Researcher: The target is a cathepsin propeptide inhibitor domain-containing protein from Anguilla.

Target sequence: MDNDLERTAELYDNDNEEEVEKAWKEWKQTFEKSYGTPEEEERRKKAWLDTRALITEHNKEYLEGRESYSMGVNQFTDMLPGELPPMGHLSSPSEERG

Starting antibody Fv: VH: EVQLQQSGAELVRPGSSVKISCKGSGYDFTDYITNWVKQRPGQGLEWIGQIDPFNGKTNYNGKFKGKATLTADKSSSTAYMQLSSLTSEDSAVYFCASYDVYGSTYLEFWGQGTSVTVSS VL: DIVLTQSPASLTVSLGQRATISCRASESLYVLPINYLHWYQQKPGQPPKLLIYRASTLESGIPARFSGSGSRTDFTLTINPVEADDVATYYCQQGLSSPYTFGGGTKLEIK

Predicted starting complex, target first:
């Protein structure tokens, strides 16, 4: 009952190019991301954008009361869908930080 | 028009190896993950594994580790599966199937299948 | 491994009636707003063909009489009305966790 007054959640705007570039740069710095080629960075940025869109869709449901928790970006936000399950190495989804 | 064209039927002896090809056309080969699926006569579908042609990374069903080896050649837009140490249990139709690397792991495109018959 | 249990194994319906096929997952298939459950149709001698992805999204070119519903662990494929062309085996597939797995199939027949 301690949060009956208001729900808040992250809603990411992937259509605002300036804010996307700033967020991408800050996210990479925060999680110490380095990619081997510009092509790999592009692939990872697209995955990151797609994940932000999915989080936003989920958080809209949370704000409407249809989901019980909200989500945010984390160190795995650049993962491709086929990497989310264990892939025989150290890849795995993780909970939201902060 | 998207097409996955597989190599032709194989009749092989026990203990030998076979290499099946899957050539993609009509899409960017490196934007799709190539999966392989086994179907024994009159049976259901069994996922063997996948390869990401962009970087060559593979992921196998543990049941097929040591049995199947997946490779891809970006320059020819062709994925390969080698099956080793063949037994009668390996007699099946083998499909390649691809999902969009950015998508939700649904197998959008399918090859026509390659029949492998291991003679006793 | 995530086990997918389809029911029934075999289904016989009259033309024009509704067919309902169930797929139950041993673990939730929901991550973010997506259910990683997909449906395929396979006719003898042919590869599987994608019908429905993400539980409820109809693939381009598939007739609207096919629909998918459900979430998390319980999913349904509905064919309404059933037509002669729908004689086939239907499979669900989970794409959340490796190894990806398929249900055992449901064979649809017309009486």
């Amino acid at each position: 009952m301690d949060n009956d007054l208001e729900r808040t959640a992250e809603l990411y705007d992937n259509d605002n190019e300036e804010e996307v570039e700033k967020a991408w740069k800050e996210w990479k710095q925060t999680f110490e991301k380095s990619y081997g080629t510009p092509e790999e960075e592009e692939r990872r940025k697209k995955a990151w954008l797609d994940t932000r869109a999915l989080i936003t869709e989920h958080n809209k449901e949370y704000l409407e009361g249809r989901e019980s928790y909200s989500m945010g970006v984390n160190q795995f936000t650049d993962m491709l869908p086929g990497e989310l399950p264990p892939m025989g190495h150290l890849s795995s989804p993780s909970e939201e930080r902060g | 028009e998207v097409q996955l064209q597989q190599s032709g039927a194989e009749l092989v002896r026990p203990g030998s190896s076979v290499k099946i090809s899957c050539k993609g056309s009509g899409y960017d080969f490196t934007d799709y993950i190539t999966n392989w699926v086994k179907q024994r006569p009159g049976q259901g579908l069994e996922w063997i594994g996948q390869i990401d042609p962009f970087n060559g990374k593979t992921n196998y069903n543990g049941k097929f580790k040591g049995k199947a080896t997946l490779t891809a050649d970006k320059s020819s837009s062709t994925a390969y599966m080698q099956l080793s140490s063949l037994t009668s249990e390996d007699s099946a139709v083998y499909f390649c199937a691809s999902y969009d690397v950015y998508g939700s792991t649904y197998l959008e495109f399918w090859g026509q299948g390659t029949s492998v018959t291991v003679s006793s | 491994d995530i086990v997918l249990t389809q029911s029934p194994a075999s289904l016989t319906v009259s033309l024009g009636q509704r067919a309902t096929i169930s797929c139950r997952a041993s673990e939730s298939l929901y991550v973010l707003p997506i259910n990683y459950l997909h449906w395929y149709q396979q006719k003898p001698g042919q590869p599987p063909k994608l019908l429905i992805y993400r539980a409820s999204t109809l693939e381009s070119g598939i007739p609207a009489r096919f629909s998918g519903s459900g979430s998390r662990t319980d999913f349904t494929l509905t064919i309404n009305p059933v037509e002669a062309d729908d004689v086939a085996t239907y499979y669900c597939q989970q794409g959340l966790s490796s190894p990806y797995t398929f249900g055992g199939g449901t064979k649809l027949e017309i009486k």

Modeller: Every structure and every effect on binding here comes from computation, not experiment.

Researcher: Numbering each chain sequentially, is binding better after heavy Asp28Thr, or not?

Modeller: Not better; it is predicted to be about the same. Neither side chain at this CDR-H1 position makes steady contact with the target. The starting design remains the reference.

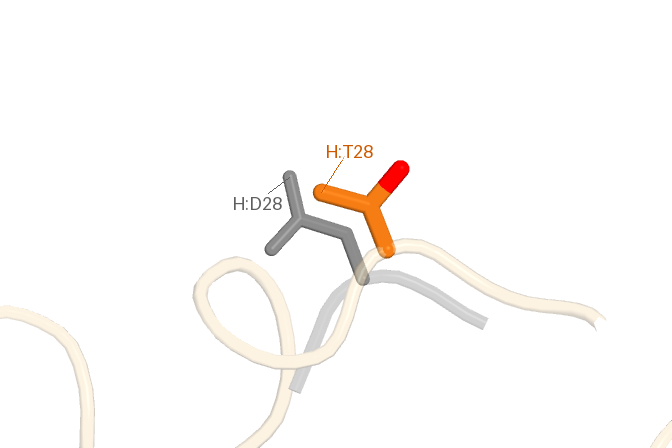
Heavy Asp28Thr, with the old side chain gray and the new orange; target residues, blue in these close-ups, are too distant to appear. In every panel, a dashed line is a polar contact in that particular model; the description keeps to bonds found in a majority of the models.

Researcher: Heavy Lys57Leu with light Tyr30Pro and Ser98Gly: keep or toss?

Modeller: Toss; predicted binding worsens greatly. Heavy Lys57 grazes target Glu83 in the reference, while the two light positions have no steady contact. The variant cannot be placed confidently on the target, so contacts cannot tell us which change is responsible.

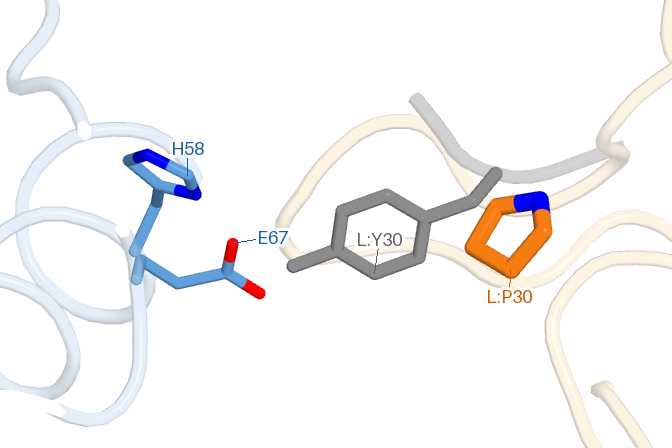
Light Tyr30Pro, overlaid on the earlier pose, with target His58 and Glu67.

Researcher: Is binding worse or better with heavy Ser104Gly and Thr105Pro plus light Val31Tyr?

Modeller: Better, in the prediction. In CDR-H3, Pro105 packs against target Pro81 and Gly82, which threonine only brushed, and Gly104 now just reaches target Pro81. In CDR-L1, Tyr31 lies against target Leu84 and Leu90, where valine had no steady contact. Light Pro33 also meets target His58. Covering more nonpolar surface plausibly helps, though no single change can take the credit. This becomes the reference.

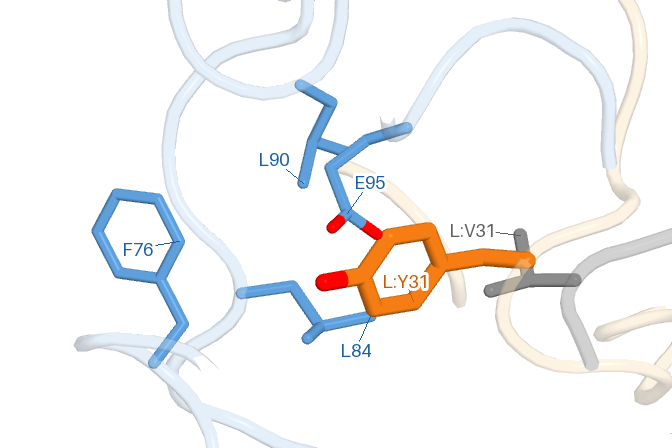
Light Val31Tyr with target Phe76, Leu84, Leu90 and Glu95.

Researcher: Following heavy Gly103Glu, how does the binder compare with the reference?

Modeller: It is predicted to bind worse. Position 103 only skims target Pro81 either way, but heavy Thr30 and Val101 lose contacts with target Arg43, and heavy Pro105 comes off target Gly82. CDR-H3 may be settling differently. The reference stands.

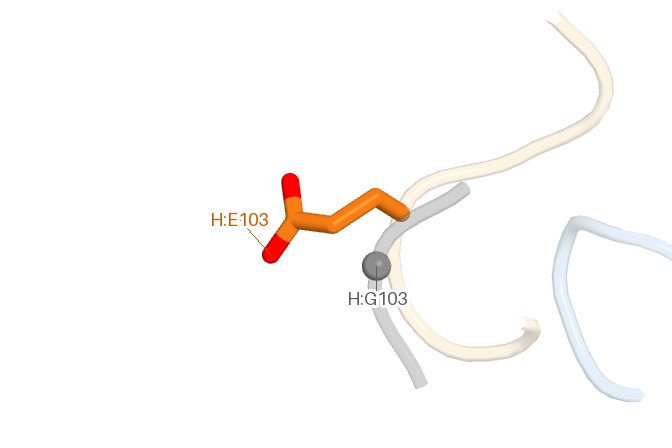
Heavy Gly103Glu, with no target residue near enough to draw.

Researcher: Are heavy Asp28Thr and Gly103Glu together a gain or a loss?

Modeller: A predicted gain, although one was neutral on the starting design and the other unfavorable alone. Thr28 still has no steady contact, and Glu103 still only skims target Pro81. The losses of the previous round do not recur, but the contacts do not explain the improvement. Both changes enter the reference.

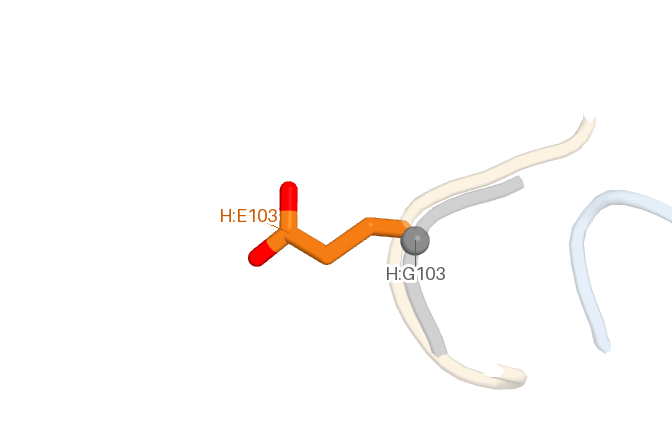
Heavy Gly103Glu in the paired variant, with no target residue within drawing range.

Researcher: Is binding better after heavy Asp52Tyr and light Leu96Ile, or not?

Modeller: Not. It is predicted to be far worse. In CDR-H2, Tyr52 trades aspartate's salt bridge with target Arg43 for a hydrogen bond, and packs against target Leu80 and Glu83. In CDR-L3, Ile96 keeps contact with target Met87, adding a backbone hydrogen bond there and packing on target Pro86. The pose shifts, and heavy Asp31 pairs with Arg43 instead. However, heavy Val101 and Tyr102 come away from that arginine, and Tyr102 from target Lys46, which may outweigh the new contacts. Neither change is kept.

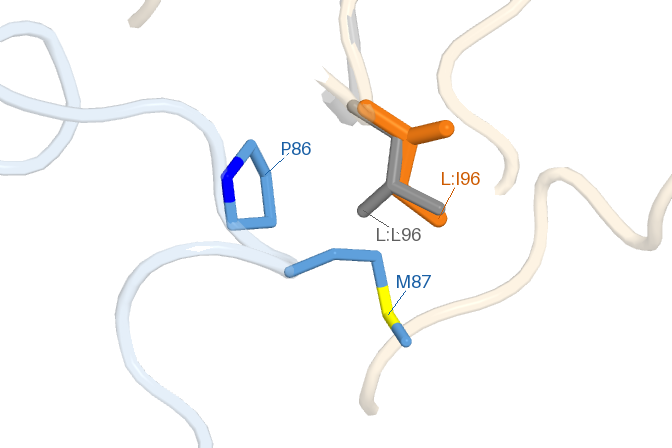
Light Leu96Ile with target Pro86 and Met87, the old binder overlaid on the new pose.

Researcher: Heavy Tyr102Phe, Glu103Gly and Pro105Thr: keep or toss?

Modeller: Toss; computed binding worsens. Phe102 retains tyrosine's contacts with target Arg43, Lys46 and Leu80 and adds Ala47. Gly103 has no steady contact, Thr105 merely brushes target Pro81 and Gly82, and light Pro33 leaves target His58. Undoing two earlier changes may be the cost, so the missing hydroxyl cannot be judged separately.

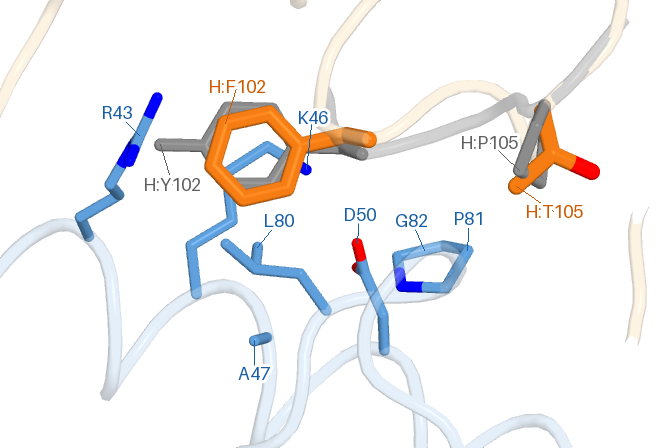
Heavy Tyr102Phe and Pro105Thr with target Arg43, Lys46, Ala47, Asp50, Leu80, Pro81 and Gly82.

Researcher: Is binding worse or better with light Pro33Arg?

Modeller: Better, as modelled. Proline packs only against target His58, whereas arginine lies along Leu54, Glu57 and His58 of that helix, while light Ile34 gives up its packing on Leu54. The longer reach probably helps, and a positive charge may suit this acidic stretch, though no salt bridge appears. This is the new reference.

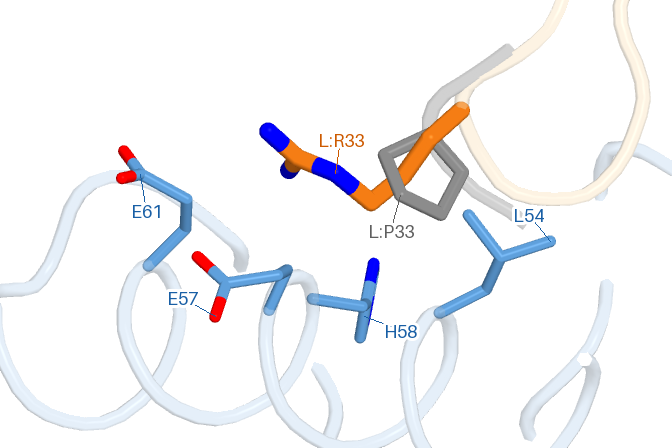
Light Pro33Arg with target Leu54, Glu57, His58 and Glu61.

Researcher: Following heavy Phe54Tyr, how does the binder compare?

Modeller: It is expected to bind worse than the reference. Phenylalanine in CDR-H2 rests on target Glu39, Glu40 and Arg43. Tyrosine hydrogen-bonds to Glu40 but leaves Glu39, and the pose shifts. Heavy Tyr99 gains contacts with target Gly82, but two salt bridges break: heavy Asp52 to target Arg43, and heavy Lys57 to target Glu83. Asp52 ends up near the like-charged Glu83, and heavy Thr30 loses its backbone hydrogen bond to Arg43. Accommodating the hydroxyl seems to cost more than it returns, so phenylalanine stays.

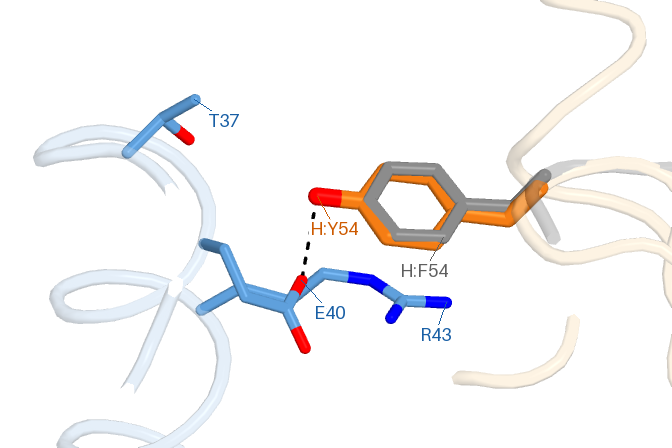
Heavy Phe54Tyr with target Thr37, Glu40 and Arg43, the old binder overlaid on the new pose.

Researcher: Would you call heavy Gly104Asn a gain or a loss?

Modeller: A large predicted loss. Asparagine, like glycine, hardly touches target Pro81, and neighboring heavy Pro105 loses target Gly82. The loop may need glycine's small size or backbone freedom here, and it keeps Gly104.

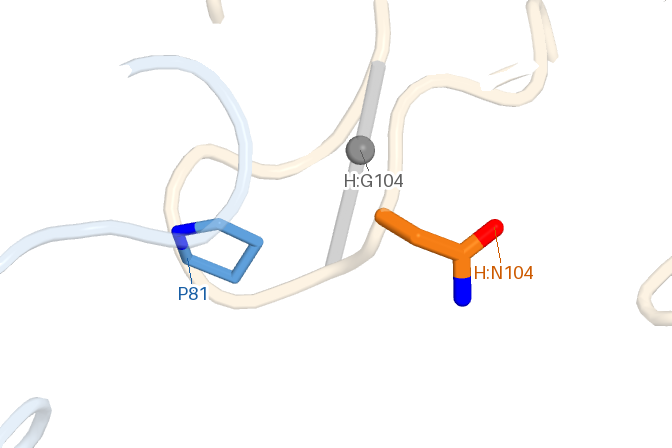
Heavy Gly104Asn with target Pro81.

Researcher: Is binding better after heavy Thr30Tyr and Phe54Tyr with light Ile34Asp, or not?

Modeller: Not; the prediction is much worse. Heavy Tyr30 only grazes target Arg43, without the backbone hydrogen bond, and light Asp34 loses isoleucine's faint contact with target Leu54. Heavy Tyr54 again bonds to target Glu40, with a shifted pose and the same two salt bridges broken. Heavy Val101 also leaves Arg43. The other two changes apparently add to the cost of Tyr54, and all are dropped.

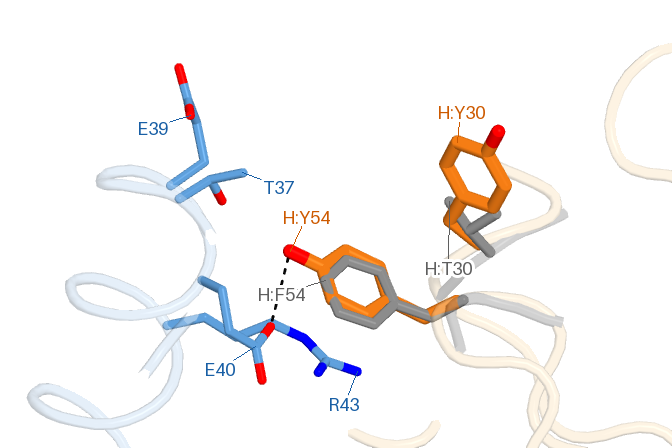
Heavy Phe54Tyr and Thr30Tyr with target Thr37, Glu39, Glu40 and Arg43, the old binder overlaid on the new pose.

Researcher: Heavy Gly104Glu: keep or toss?

Modeller: Toss; predicted binding falls sharply. The slight touch on target Pro81 is unchanged, so the contacts offer no explanation. Since neutral asparagine also does badly, charge is unlikely to be the whole reason.

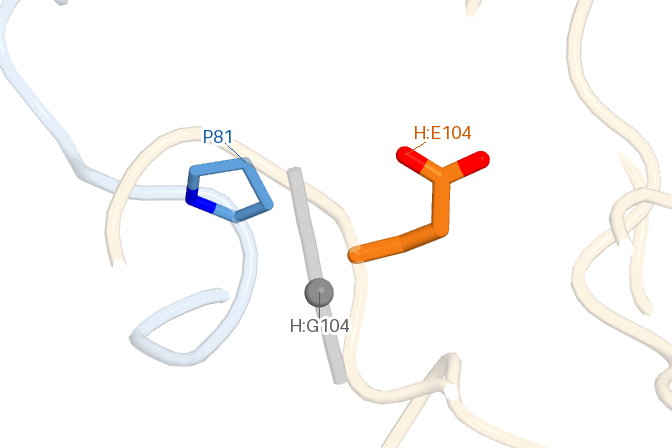
Heavy Gly104Glu with target Pro81.

Researcher: Is binding worse or better with heavy Gly104Met?

Modeller: Far worse, by the prediction. Methionine does pack against target Pro81, heavy Gln50 gains a hydrogen bond to the backbone of target Gly82, and light Arg33 forms a salt bridge with target Glu61. Yet light Tyr31 and Tyr36 both lose target Leu84. Polar, charged and nonpolar replacements all fare poorly, suggesting that the loop's shape depends on glycine. The reference is unchanged.

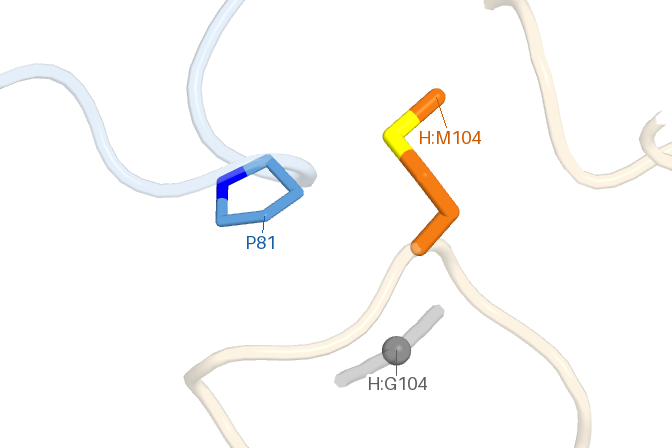
Heavy Gly104Met with target Pro81.

Researcher: Following heavy Asp52Gln and Tyr102Leu with light Leu96Tyr, how does the binder compare?

Modeller: It is predicted to bind far worse, so the reference holds. Heavy Gln52 loses the salt bridge to target Arg43 and only skims Glu83. Heavy Leu102 keeps Arg43 but misses target Lys46 and Leu80, and light Tyr96 lacks leucine's slight contact with target Leu84. Heavy Phe54 leaves target Glu39, and the heavy Lys57 salt bridge breaks. Removing both a charge and a ring around Arg43 is a plausible cause, though neither is isolated.

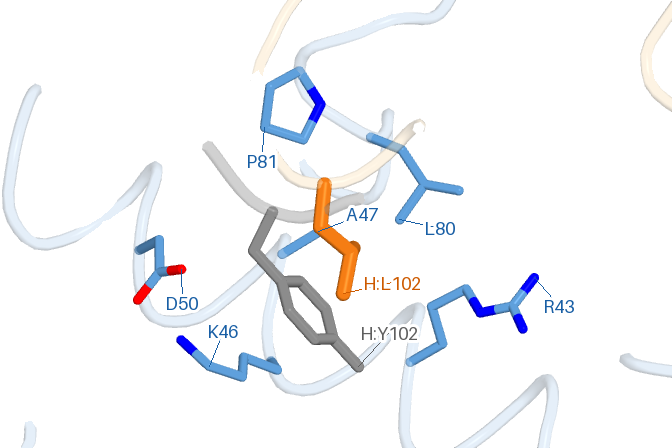
Heavy Tyr102Leu with target Arg43, Lys46, Ala47, Asp50, Leu80 and Pro81.

Researcher: Is heavy Phe54Trp with Val101Leu a gain or a loss?

Modeller: A large loss, as computed. Trp54 hydrogen-bonds to target Glu40 and keeps Arg43, but leaves Glu39. Leu101 keeps target Leu80 and exchanges Arg43 for packing and a backbone hydrogen bond with Gly82. The pose shifts, costing the heavy Thr30 hydrogen bond, the heavy Lys57 salt bridge and heavy Tyr102's contact with target Lys46. The bulkier pair may not fit the original arrangement, and is not kept.

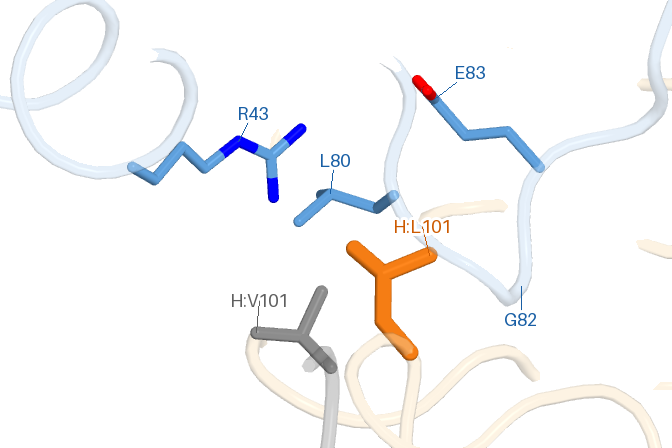
Heavy Val101Leu with target Arg43, Leu80, Gly82 and Glu83.

Researcher: Which design is best overall?

Modeller: The reference from round eight, carrying heavy Asp28Thr, Gly103Glu, Ser104Gly and Thr105Pro with light Val31Tyr and Pro33Arg. It is predicted to bind far better than the start, with a confidently modelled interface.

Final sequence: VH: EVQLQQSGAELVRPGSSVKISCKGSGYTFTDYITNWVKQRPGQGLEWIGQIDPFNGKTNYNGKFKGKATLTADKSSSTAYMQLSSLTSEDSAVYFCASYDVYEGPYLEFWGQGTSVTVSS VL: DIVLTQSPASLTVSLGQRATISCRASESLYYLRINYLHWYQQKPGQPPKLLIYRASTLESGIPARFSGSGSRTDFTLTINPVEADDVATYYCQQGLSSPYTFGGGTKLEIK

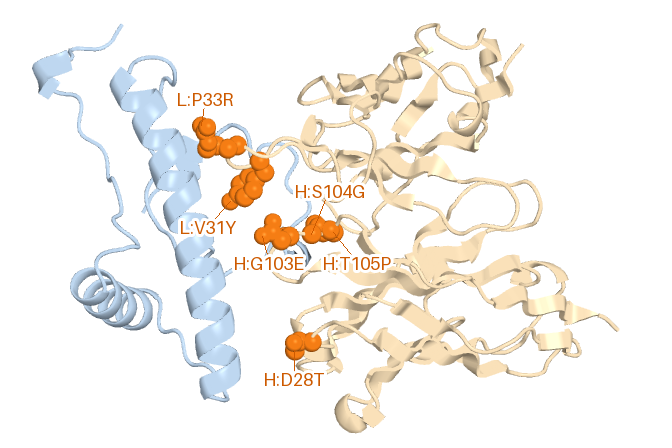
The final complex, target pale blue and binder pale orange, with side chains that differ from the start as orange spheres.

Researcher: What does this target want from a binder?

Modeller: The predictions favor surrounding target Arg43 with an acid at heavy 52, a backbone hydrogen bond from heavy Thr30, and packing from heavy Phe54, Val101 and Tyr102. The last two also cover target Leu80. Heavy Lys57 supplies a positive partner for target Glu83.

Along target Pro81 and Gly82, they favor heavy Gly104 and Pro105, with light Tyr100 bonding to the Gly82 backbone. Light Tyr31 and Tyr36 put rings against target Leu84, while light Leu32 and the long Arg33 cover the helix around target Leu54. Heavy Glu103 is favored only alongside Thr28.

They disfavor replacing heavy Gly104, enlarging heavy Phe54, and combinations that remove heavy Asp52. New hydrogen bonds repeatedly fail to compensate when the pose shifts and the contacts around target Arg43 loosen.